The target was small ribosomal subunit protein bS20 from Chloroflexota.

Target sequence: MPRIKLANKIARATERRRLRNSTTKSRMKTAIAKVGKLIVAGNMELAEKETVKAISYIDKAVSAGVIHRNKGARLNSQLTRQLNQAMSKEKGG

Starting antibody Fv, numbered sequentially along each chain: VH: EVQLVESGGGVVQPGRSLRLSCAASGFEFSSKHMHWVRQAPGRGLEWVAVISSDSSTKHYVDSVKGRFTISRDNSKNTLYLQMNSLRAEDTAVYFCASSNFGYRTPKRYWGQGTLVTVSS VL: DIQMTQSPSSLSASVGDRVTITCRASQSIDFNLNWYQQKPGKAPNLLIFAARLLYSGVPSRFSGSGSGTEFTLTISSLQPEDFAAYYCLQTFGNTATFGQGTRLEIK

The two are predicted to dock like this:
């Protein structure tokens, strides 16, 4: 039964990879959403910190192949632009 | 259209006083933290002081504590620096700068600077 | 006060070169570091904030990295208009400290 043992090994490795990719994508999405909430709340100092964290998670997702590099670049640019625009408003709003 | 314009610089003897002004326009001055930054001729930048938007909090670099006072008049959109007991090492171009939302956020707007020379 | 040690103090490079400027903080400042460019006779201009975030309108050849105590500004392909002085600024706590500056000369 060597082929059955190999098939089971491949299946376990595939499932471990799927779980890692799902976790990576979930952390990315959570971090992006947190930045948006902090900007709406007007907490720009924490929004700056959380934007750096979110970009790190996007970069990890690109490196892991969870998202294409073009999507990663677009998300990074959108986050940075969102923060720059919020910082440009006169009354924080 | 955003402008910060410093004035009040000049040549003074050690031990004398000067008052610098920074006139602001083109943005909501009353909501910004304001800073003074100086640069001695041929030297690097040195942060000097900050005042919160409502004047409730002020901080200074150690070398000017007890001699300099930062203040503001939000009704006139004007920032001030009262410099007493001036020393030769206070000779510098003095810039005003603004930051949004707090002390730690970036200084986005800067003035052109005014020169203070302290010499005998 | 938090001390900022910037290196090198001066640097000569050619158009198209990759250049790197480093700042080291005497204690952890998390991400509370900005990079400024200053041209002769002018006020400083913001390049990078929060250690790695590019300020609006700044060319993409500028990038920042680091956290804690060590930070780097990189210019990926030097242009003639990049001749300037460069400063890091820590904004941790209630005061701020500039690095000593780096004068970048274009050959």
């Amino acid at each position: 039964m060597p082929r059955i043992k190999l098939a089971n090994k491949i299946a376990r490795a595939t499932e471990r990879r799927r779980l890692r990719n799902s976790t990576t994508k979930s952390r990315m999405k959570t971090a992006i959403a947190k930045v948006g909430k902090l900007i709406v709340a007007g907490n720009m100092e924490l929004a700056e910190k959380e934007t750096v964290k979110a970009i790190s998670y996007i970069d990890k997702a690109v490196s892991a192949g969870v998202i294409h590099r073009n999507k990663g670049a677009r998300l990074n640019s959108q986050l940075t632009r969102q923060l720059n625009q919020a910082m440009s408003k006169e009354k924080g709003g | 259209e955003v402008q910060l314009v410093e004035s009040g610089g000049g040549v003074v003897q050690p031990g004398r006083s000067l008052r610098l002004s920074c006139a602001a326009s083109g943005f909501e001055f009353s909501s910004k933290h304001m800073h003074w930054v100086r640069q001695a001729p041929g030297r690097g930048l040195e942060w000097v002081a900050v005042i919160s938007s409502d004047s409730s909090t002020k901080h200074y670099v150690d070398s000017v504590k007890g001699r300099f006072t930062i203040s503001r008049d939000n009704s006139k959109n004007t920032l001030y620096l009262q410099m007493n007991s001036l020393r030769a090492e206070d000779t510098a171009v003095y810039f005003c700068a603004s930051s949004n939302f707090g002390y730690r956020t970036p200084k986005r707007y800067w003035g052109q600077g005014t020169l203070v020379t302290v010499s005998s | 006060d938090i001390q900022m040690t910037q290196s090198p103090s001066s640097l000569s490079a050619s158009v198209g070169d990759r250049v790197t400027i480093t700042c080291r903080a005497s204690q952890s400042i998390d991400f509370n570091l900005n990079w400024y460019q200053q041209k002769p006779g002018k006020a400083p201009n913001l390049l990078i904030f929060a250690a790695r975030l590019l300020y609006s309108g700044v060319p993409s050849r500028f990038s920042g990295s680091g956290s804690g105590t060590e930070f780097t500004l990189t210019i990926s392909s030097l242009q003639p208009e990049d001749f300037a002085a460069y400063y890091c600024l820590q904004t941790f706590g209630n005061t701020a400290t500039f690095g000593q500056g780096t004068r970048l000369e274009i050959k």

Every structure and binding outcome described here was computed, not measured.

The first candidate carried VH T105R/VL N32H and was predicted to hold the target more tightly than the starting design did. In CDR-H3, Thr105 had only grazed target Glu45 and Glu48, whereas arginine packed against Met44 and formed a salt bridge with Glu90. VH Asn100 also gained a hydrogen bond to that glutamate, while VH Phe101 left target Met44. VL position 32 made no lasting contact before or after. A long, positive side chain among acidic residues was the likelier source of the gain, though the changes were not separated. Both were kept.

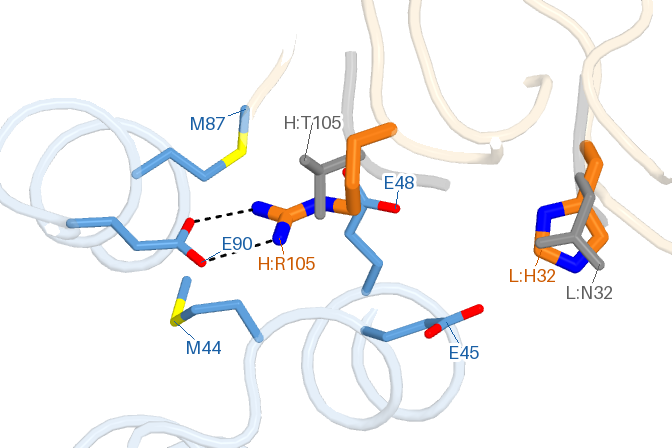
VH T105R/VL N32H near target Met44, Glu45, Glu48, Met87 and Glu90, with old side chains gray, new ones orange and target residues blue. Only one of the repeated predictions is pictured each time, with dashes for its possible hydrogen bonds; the text counts only contacts that most of the models share.

With VH S31G/N100M, the best design so far remained much the better predicted binder. VH Ser31, in CDR-H1, had rested against target Lys91, and VH Asn100 had hydrogen-bonded to Glu90. The candidate had no reliable binding pose. Glycine has no side chain to pack and methionine cannot replace an amide's hydrogen bonding, so either could have been responsible. Neither was kept.

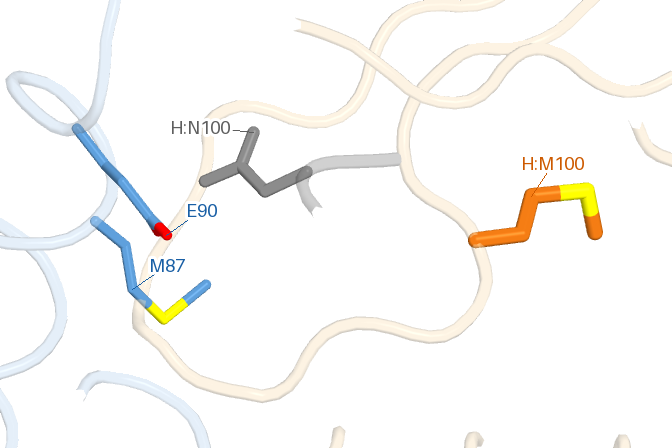
VH N100M overlaid on the earlier design's pose, beside target Met87 and Glu90.

Predicted affinity after VH P106R was sharply reduced. The CDR-H3 proline had packed against target Met87, and with arginine the antibody could not be placed with confidence. A compact ring that restrains the loop probably suited this nonpolar spot better than a long, charged chain, and proline stayed.

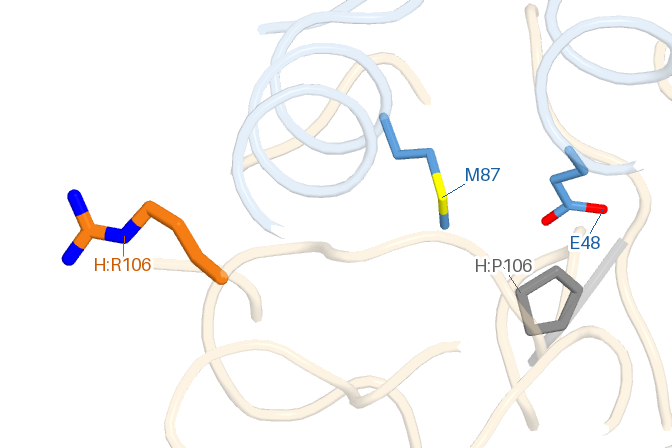
VH P106R overlaid on the earlier design's pose, near target Glu48 and Met87.

With VH E28D/VL R52S, modelled binding suffered badly, and no dependable pose emerged. VH Glu28 had lain against target Lys91, while VL Arg52, in CDR-L2, had covered Val52 and Ile55 and paired with Asp59. Both replacements were shorter and may have fallen short of those partners, but their effects could not be told apart. The pair was dropped.

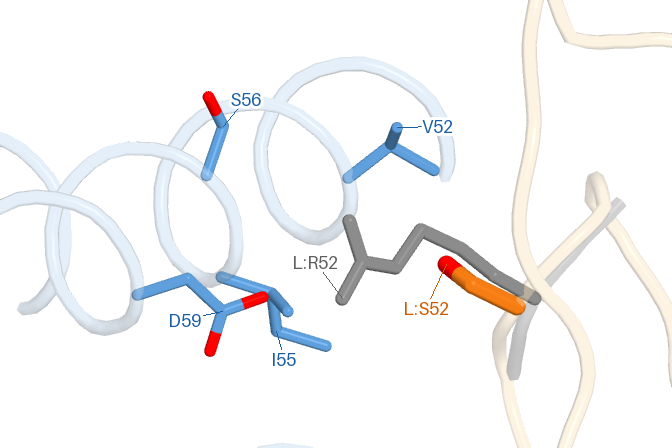
VL R52S with target Val52, Ile55, Ser56 and Asp59.

VH F27L/P106G was expected to leave the target far more weakly held, and was also dropped. VH Phe27 had just brushed target Gly92, and VH Pro106 had sat on Met87. The candidate's pose was uncertain. Glycine would remove the proline's packing and loosen CDR-H3, although leucine might also have disturbed CDR-H1.

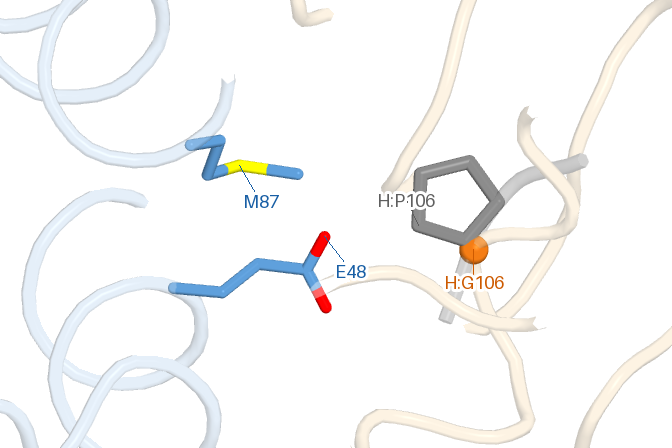
VH P106G near target Glu48 and Met87.

After VL L54P, the antibody was predicted to grip more tightly than the best design so far. This CDR-L2 position kept its backbone hydrogen bond to target Asn84, and the proline added packing against Thr80. Elsewhere, VH Glu28 gained a main-chain hydrogen bond with target Gly92, and VH Arg105 settled against Glu48. The ring may have steadied the loop while fitting the helix surface. It was carried forward.

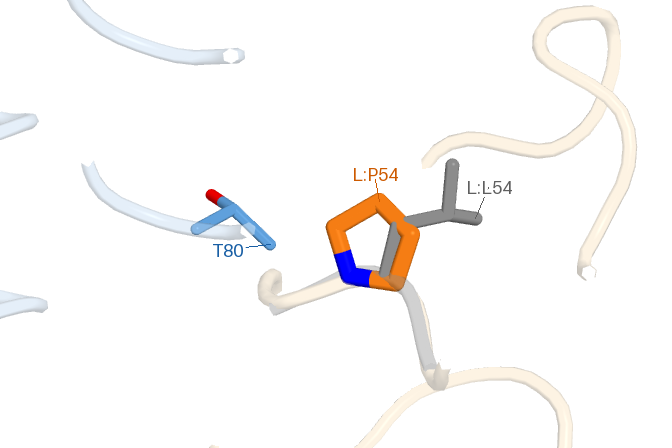
VL L54P beside target Thr80.

Against VH N100R, the best design so far stayed the better predicted binder. Asparagine had hydrogen-bonded to target Glu90; arginine made a salt bridge there, packed on Met87 and bonded to its backbone. However, VH Glu28 lost target Gly92, and VH Ser31 lost its bond to the Lys91 backbone. The larger residue seemed to gain locally at the expense of CDR-H1's hold on the target's C-terminal tail, and it was not kept.

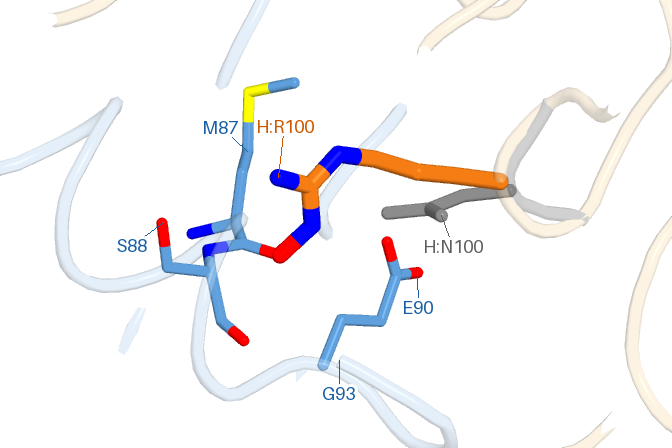
VH N100R among target Met87, Ser88, Glu90 and Gly93.

Computed affinity after VH E28T/VL L53I was improved. VH Thr28 kept the packing and main-chain bond with target Gly92, giving up the glutamate's additional bond to it. VL Ile53 kept leucine's contacts with target Thr51 and Val52 and also reached Leu83, suggesting that its branching better fitted this largely hydrophobic patch. VL Arg52 lost target Ile55 and its salt bridge with Asp59, so those contacts appeared dispensable. Both changes were kept, with neither tested alone.

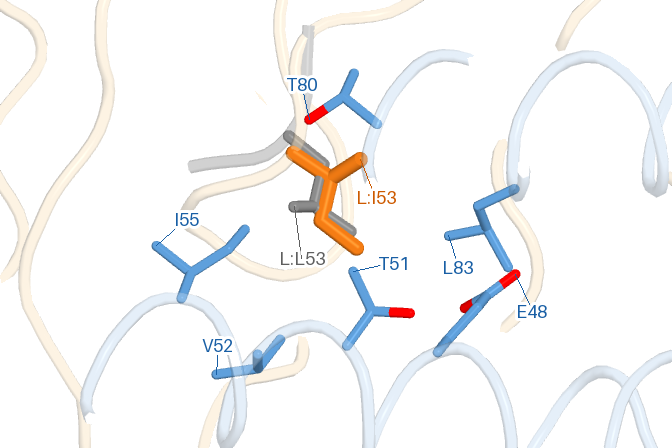
VL L53I with target Glu48, Thr51, Val52, Ile55, Thr80 and Leu83.

With VH R105N, predicted binding suffered greatly. Arginine had by then bridged target Glu48 and Glu90, whereas the short, neutral asparagine only packed against Met87. VH Phe101 and Pro106 picked up nonpolar contacts, but VH Ser31 and Lys32 lost hydrogen bonds to the tail's backbone. Extra packing evidently did not replace a charge linking helix and tail, so arginine stayed.

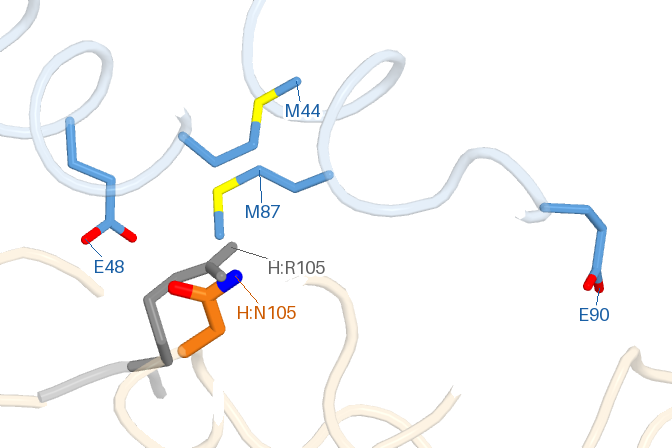
VH R105N near target Met44, Glu48, Met87 and Glu90.

Under VH R105K/R108E, the target was expected to be held much more weakly, and no credible pose was found. Besides the salt bridges from VH Arg105, this put at risk VH Arg108's packing on target Met87 and its bond to the Gly93 backbone. Lysine keeps the charge but lacks arginine's broad hydrogen-bonding head, and glutamate cannot donate to a backbone carbonyl. Either might explain the loss, and both arginines were retained.

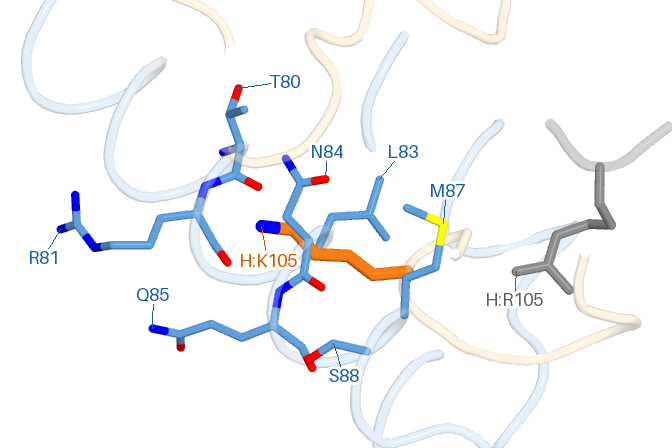
VH R105K overlaid on the earlier design's pose, with target Thr80, Arg81, Leu83, Asn84, Gln85, Met87 and Ser88.

After VH N100R on this newer background, the antibody was modelled as binding far more loosely than the best design so far. Asparagine had bonded to both target Glu90 and the Met87 backbone; arginine merely lay against Glu90. VL Ala50 gained contact with target Glu48, but VH Ser31 and Lys32 lost bonds to the tail, again suggesting that bulk here unsettled it. The change was dropped.

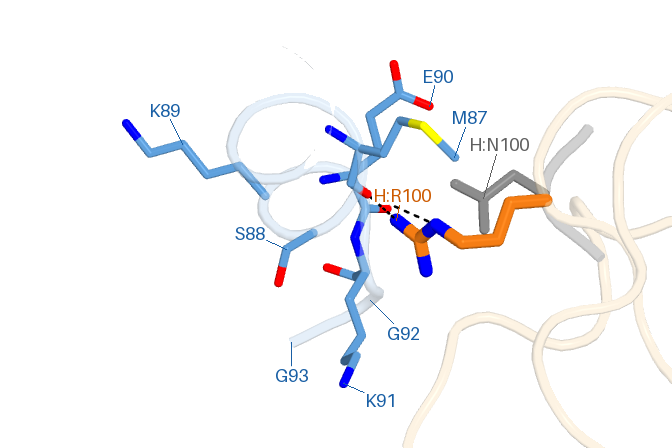
VH N100R with the target stretch from Met87 to Gly93.

With VH Y103F, the best design so far was predicted to be outperformed. The CDR-H3 tyrosine had made no stable contact, and phenylalanine only skimmed target Glu45. VH Thr28 gained a hydrogen bond to the target Lys91 backbone. The local contacts did not explain why removing a hydroxyl helped, but the change was carried forward.

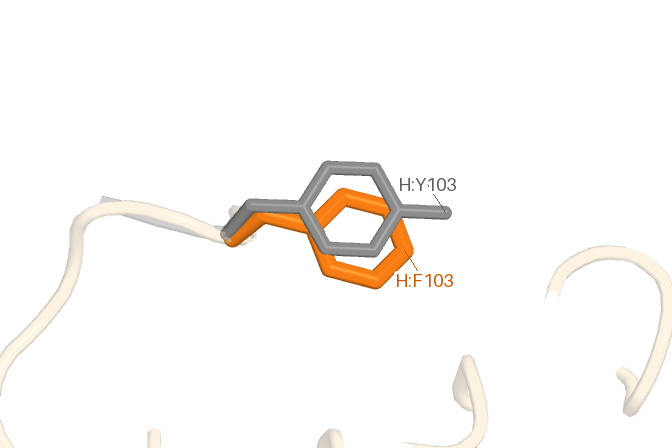
VH Y103F, with no target residue close enough to draw.

Predicted affinity after VH N100R, now alongside VH Phe103, was greatly reduced. Arginine kept the bond to the target Met87 backbone, added packing there and turned the Glu90 hydrogen bond into a salt bridge. Yet VH Thr28 and Ser31 both lost their bonds to target Lys91. The ion pair apparently could not pay for the disturbed tail, and asparagine stayed.

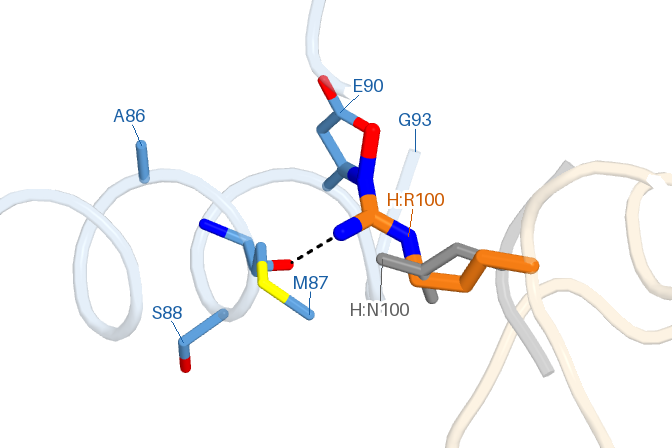
VH N100R near target Ala86, Met87, Ser88, Glu90 and Gly93.

With VH F103L, computed binding suffered. The faint contact with target Glu45 disappeared, as did the bonds from VH Thr28 to Lys91 and from VH Lys32 to Gly93. Since tyrosine and leucine both fared worse, phenylalanine, which was retained, may have helped indirectly by shaping CDR-H3.

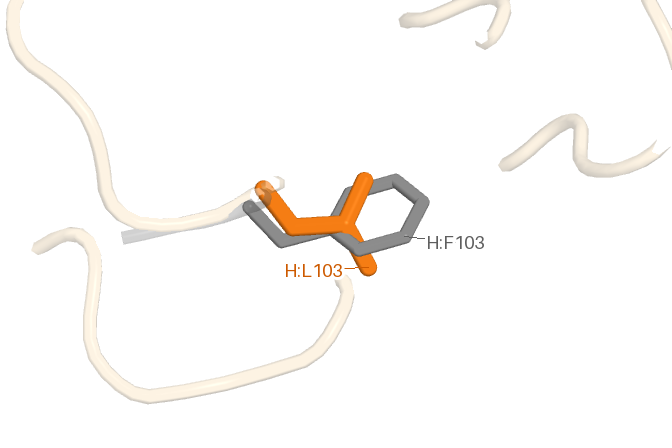
VH F103L, with no target residue near enough to show.

VH N100R/VL R52K was expected to leave the target far more weakly held. VH Arg100 formed a salt bridge with target Glu90 but lost asparagine's bond to the Met87 backbone, and VL Lys52 packed on target Ile55 instead of Val52. Despite new packing by VL Ala50 and Ile53, VH Ser31 and Lys32 lost their bonds to target Lys91. This resembled the effect of VH N100R alone, leaving the lysine's contribution unclear. Neither was kept.

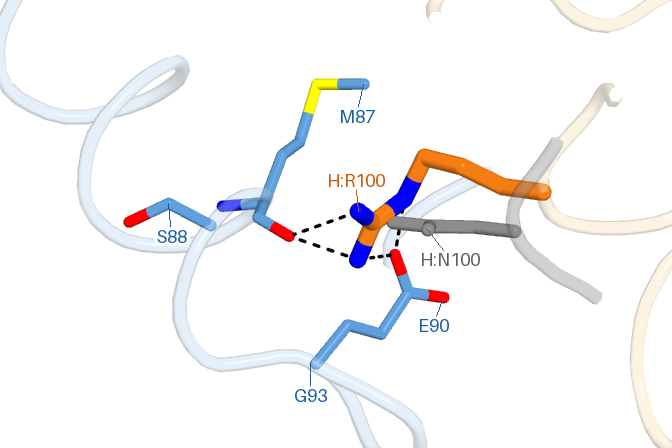
VH N100R beside target Met87, Ser88, Glu90 and Gly93.

The best design overall carried VH E28T/Y103F/T105R and VL N32H/L53I/L54P. It had a confidently modelled interface and was predicted to bind far better than the start.

Final sequences: VH: EVQLVESGGGVVQPGRSLRLSCAASGFTFSSKHMHWVRQAPGRGLEWVAVISSDSSTKHYVDSVKGRFTISRDNSKNTLYLQMNSLRAEDTAVYFCASSNFGFRRPKRYWGQGTLVTVSS VL: DIQMTQSPSSLSASVGDRVTITCRASQSIDFHLNWYQQKPGKAPNLLIFAARIPYSGVPSRFSGSGSGTEFTLTISSLQPEDFAAYYCLQTFGNTATFGQGTRLEIK

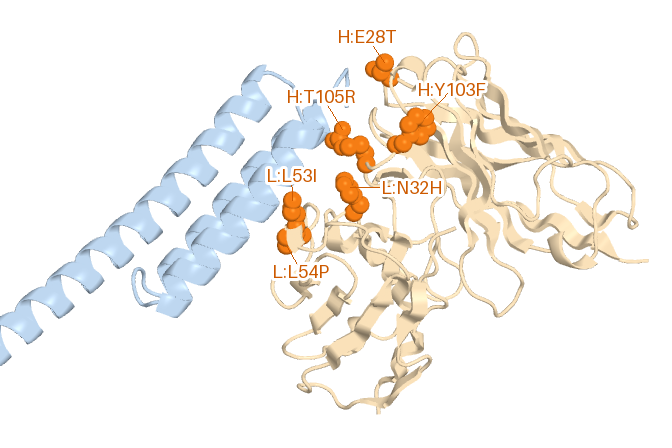
The whole final complex, with the target pale blue, the binder pale orange and side chains that differ from the start as orange spheres.

The predictions favored a binder that held both the target's helices and its tail. On the helices, that meant nonpolar side chains: VL Phe31 on target Lys49 and Val52, framework VL Phe49 on Glu48, Leu83 and Met87, VL Ile53 on Thr51, Val52 and Leu83, and VL Pro54 on Thr80. The backbone of VL Pro54 and Ser56 bonded to target Asn84.

Toward the tail, they favored arginine at VH 105 to span target Glu48 and Glu90, and a compact amide at VH 100 for Glu90 and the Met87 backbone. Polar VH Thr28, Ser31, Lys32 and Arg108 bonded to the tail's backbone, while phenylalanine at VH 103 and proline at VH 106 probably supported the loop. The predictions disfavored bulk at VH 100, a short neutral residue at VH 105, replacing VH Pro106, and gaining a local contact at the cost of the hydrogen bonds to target Lys91 and Gly93.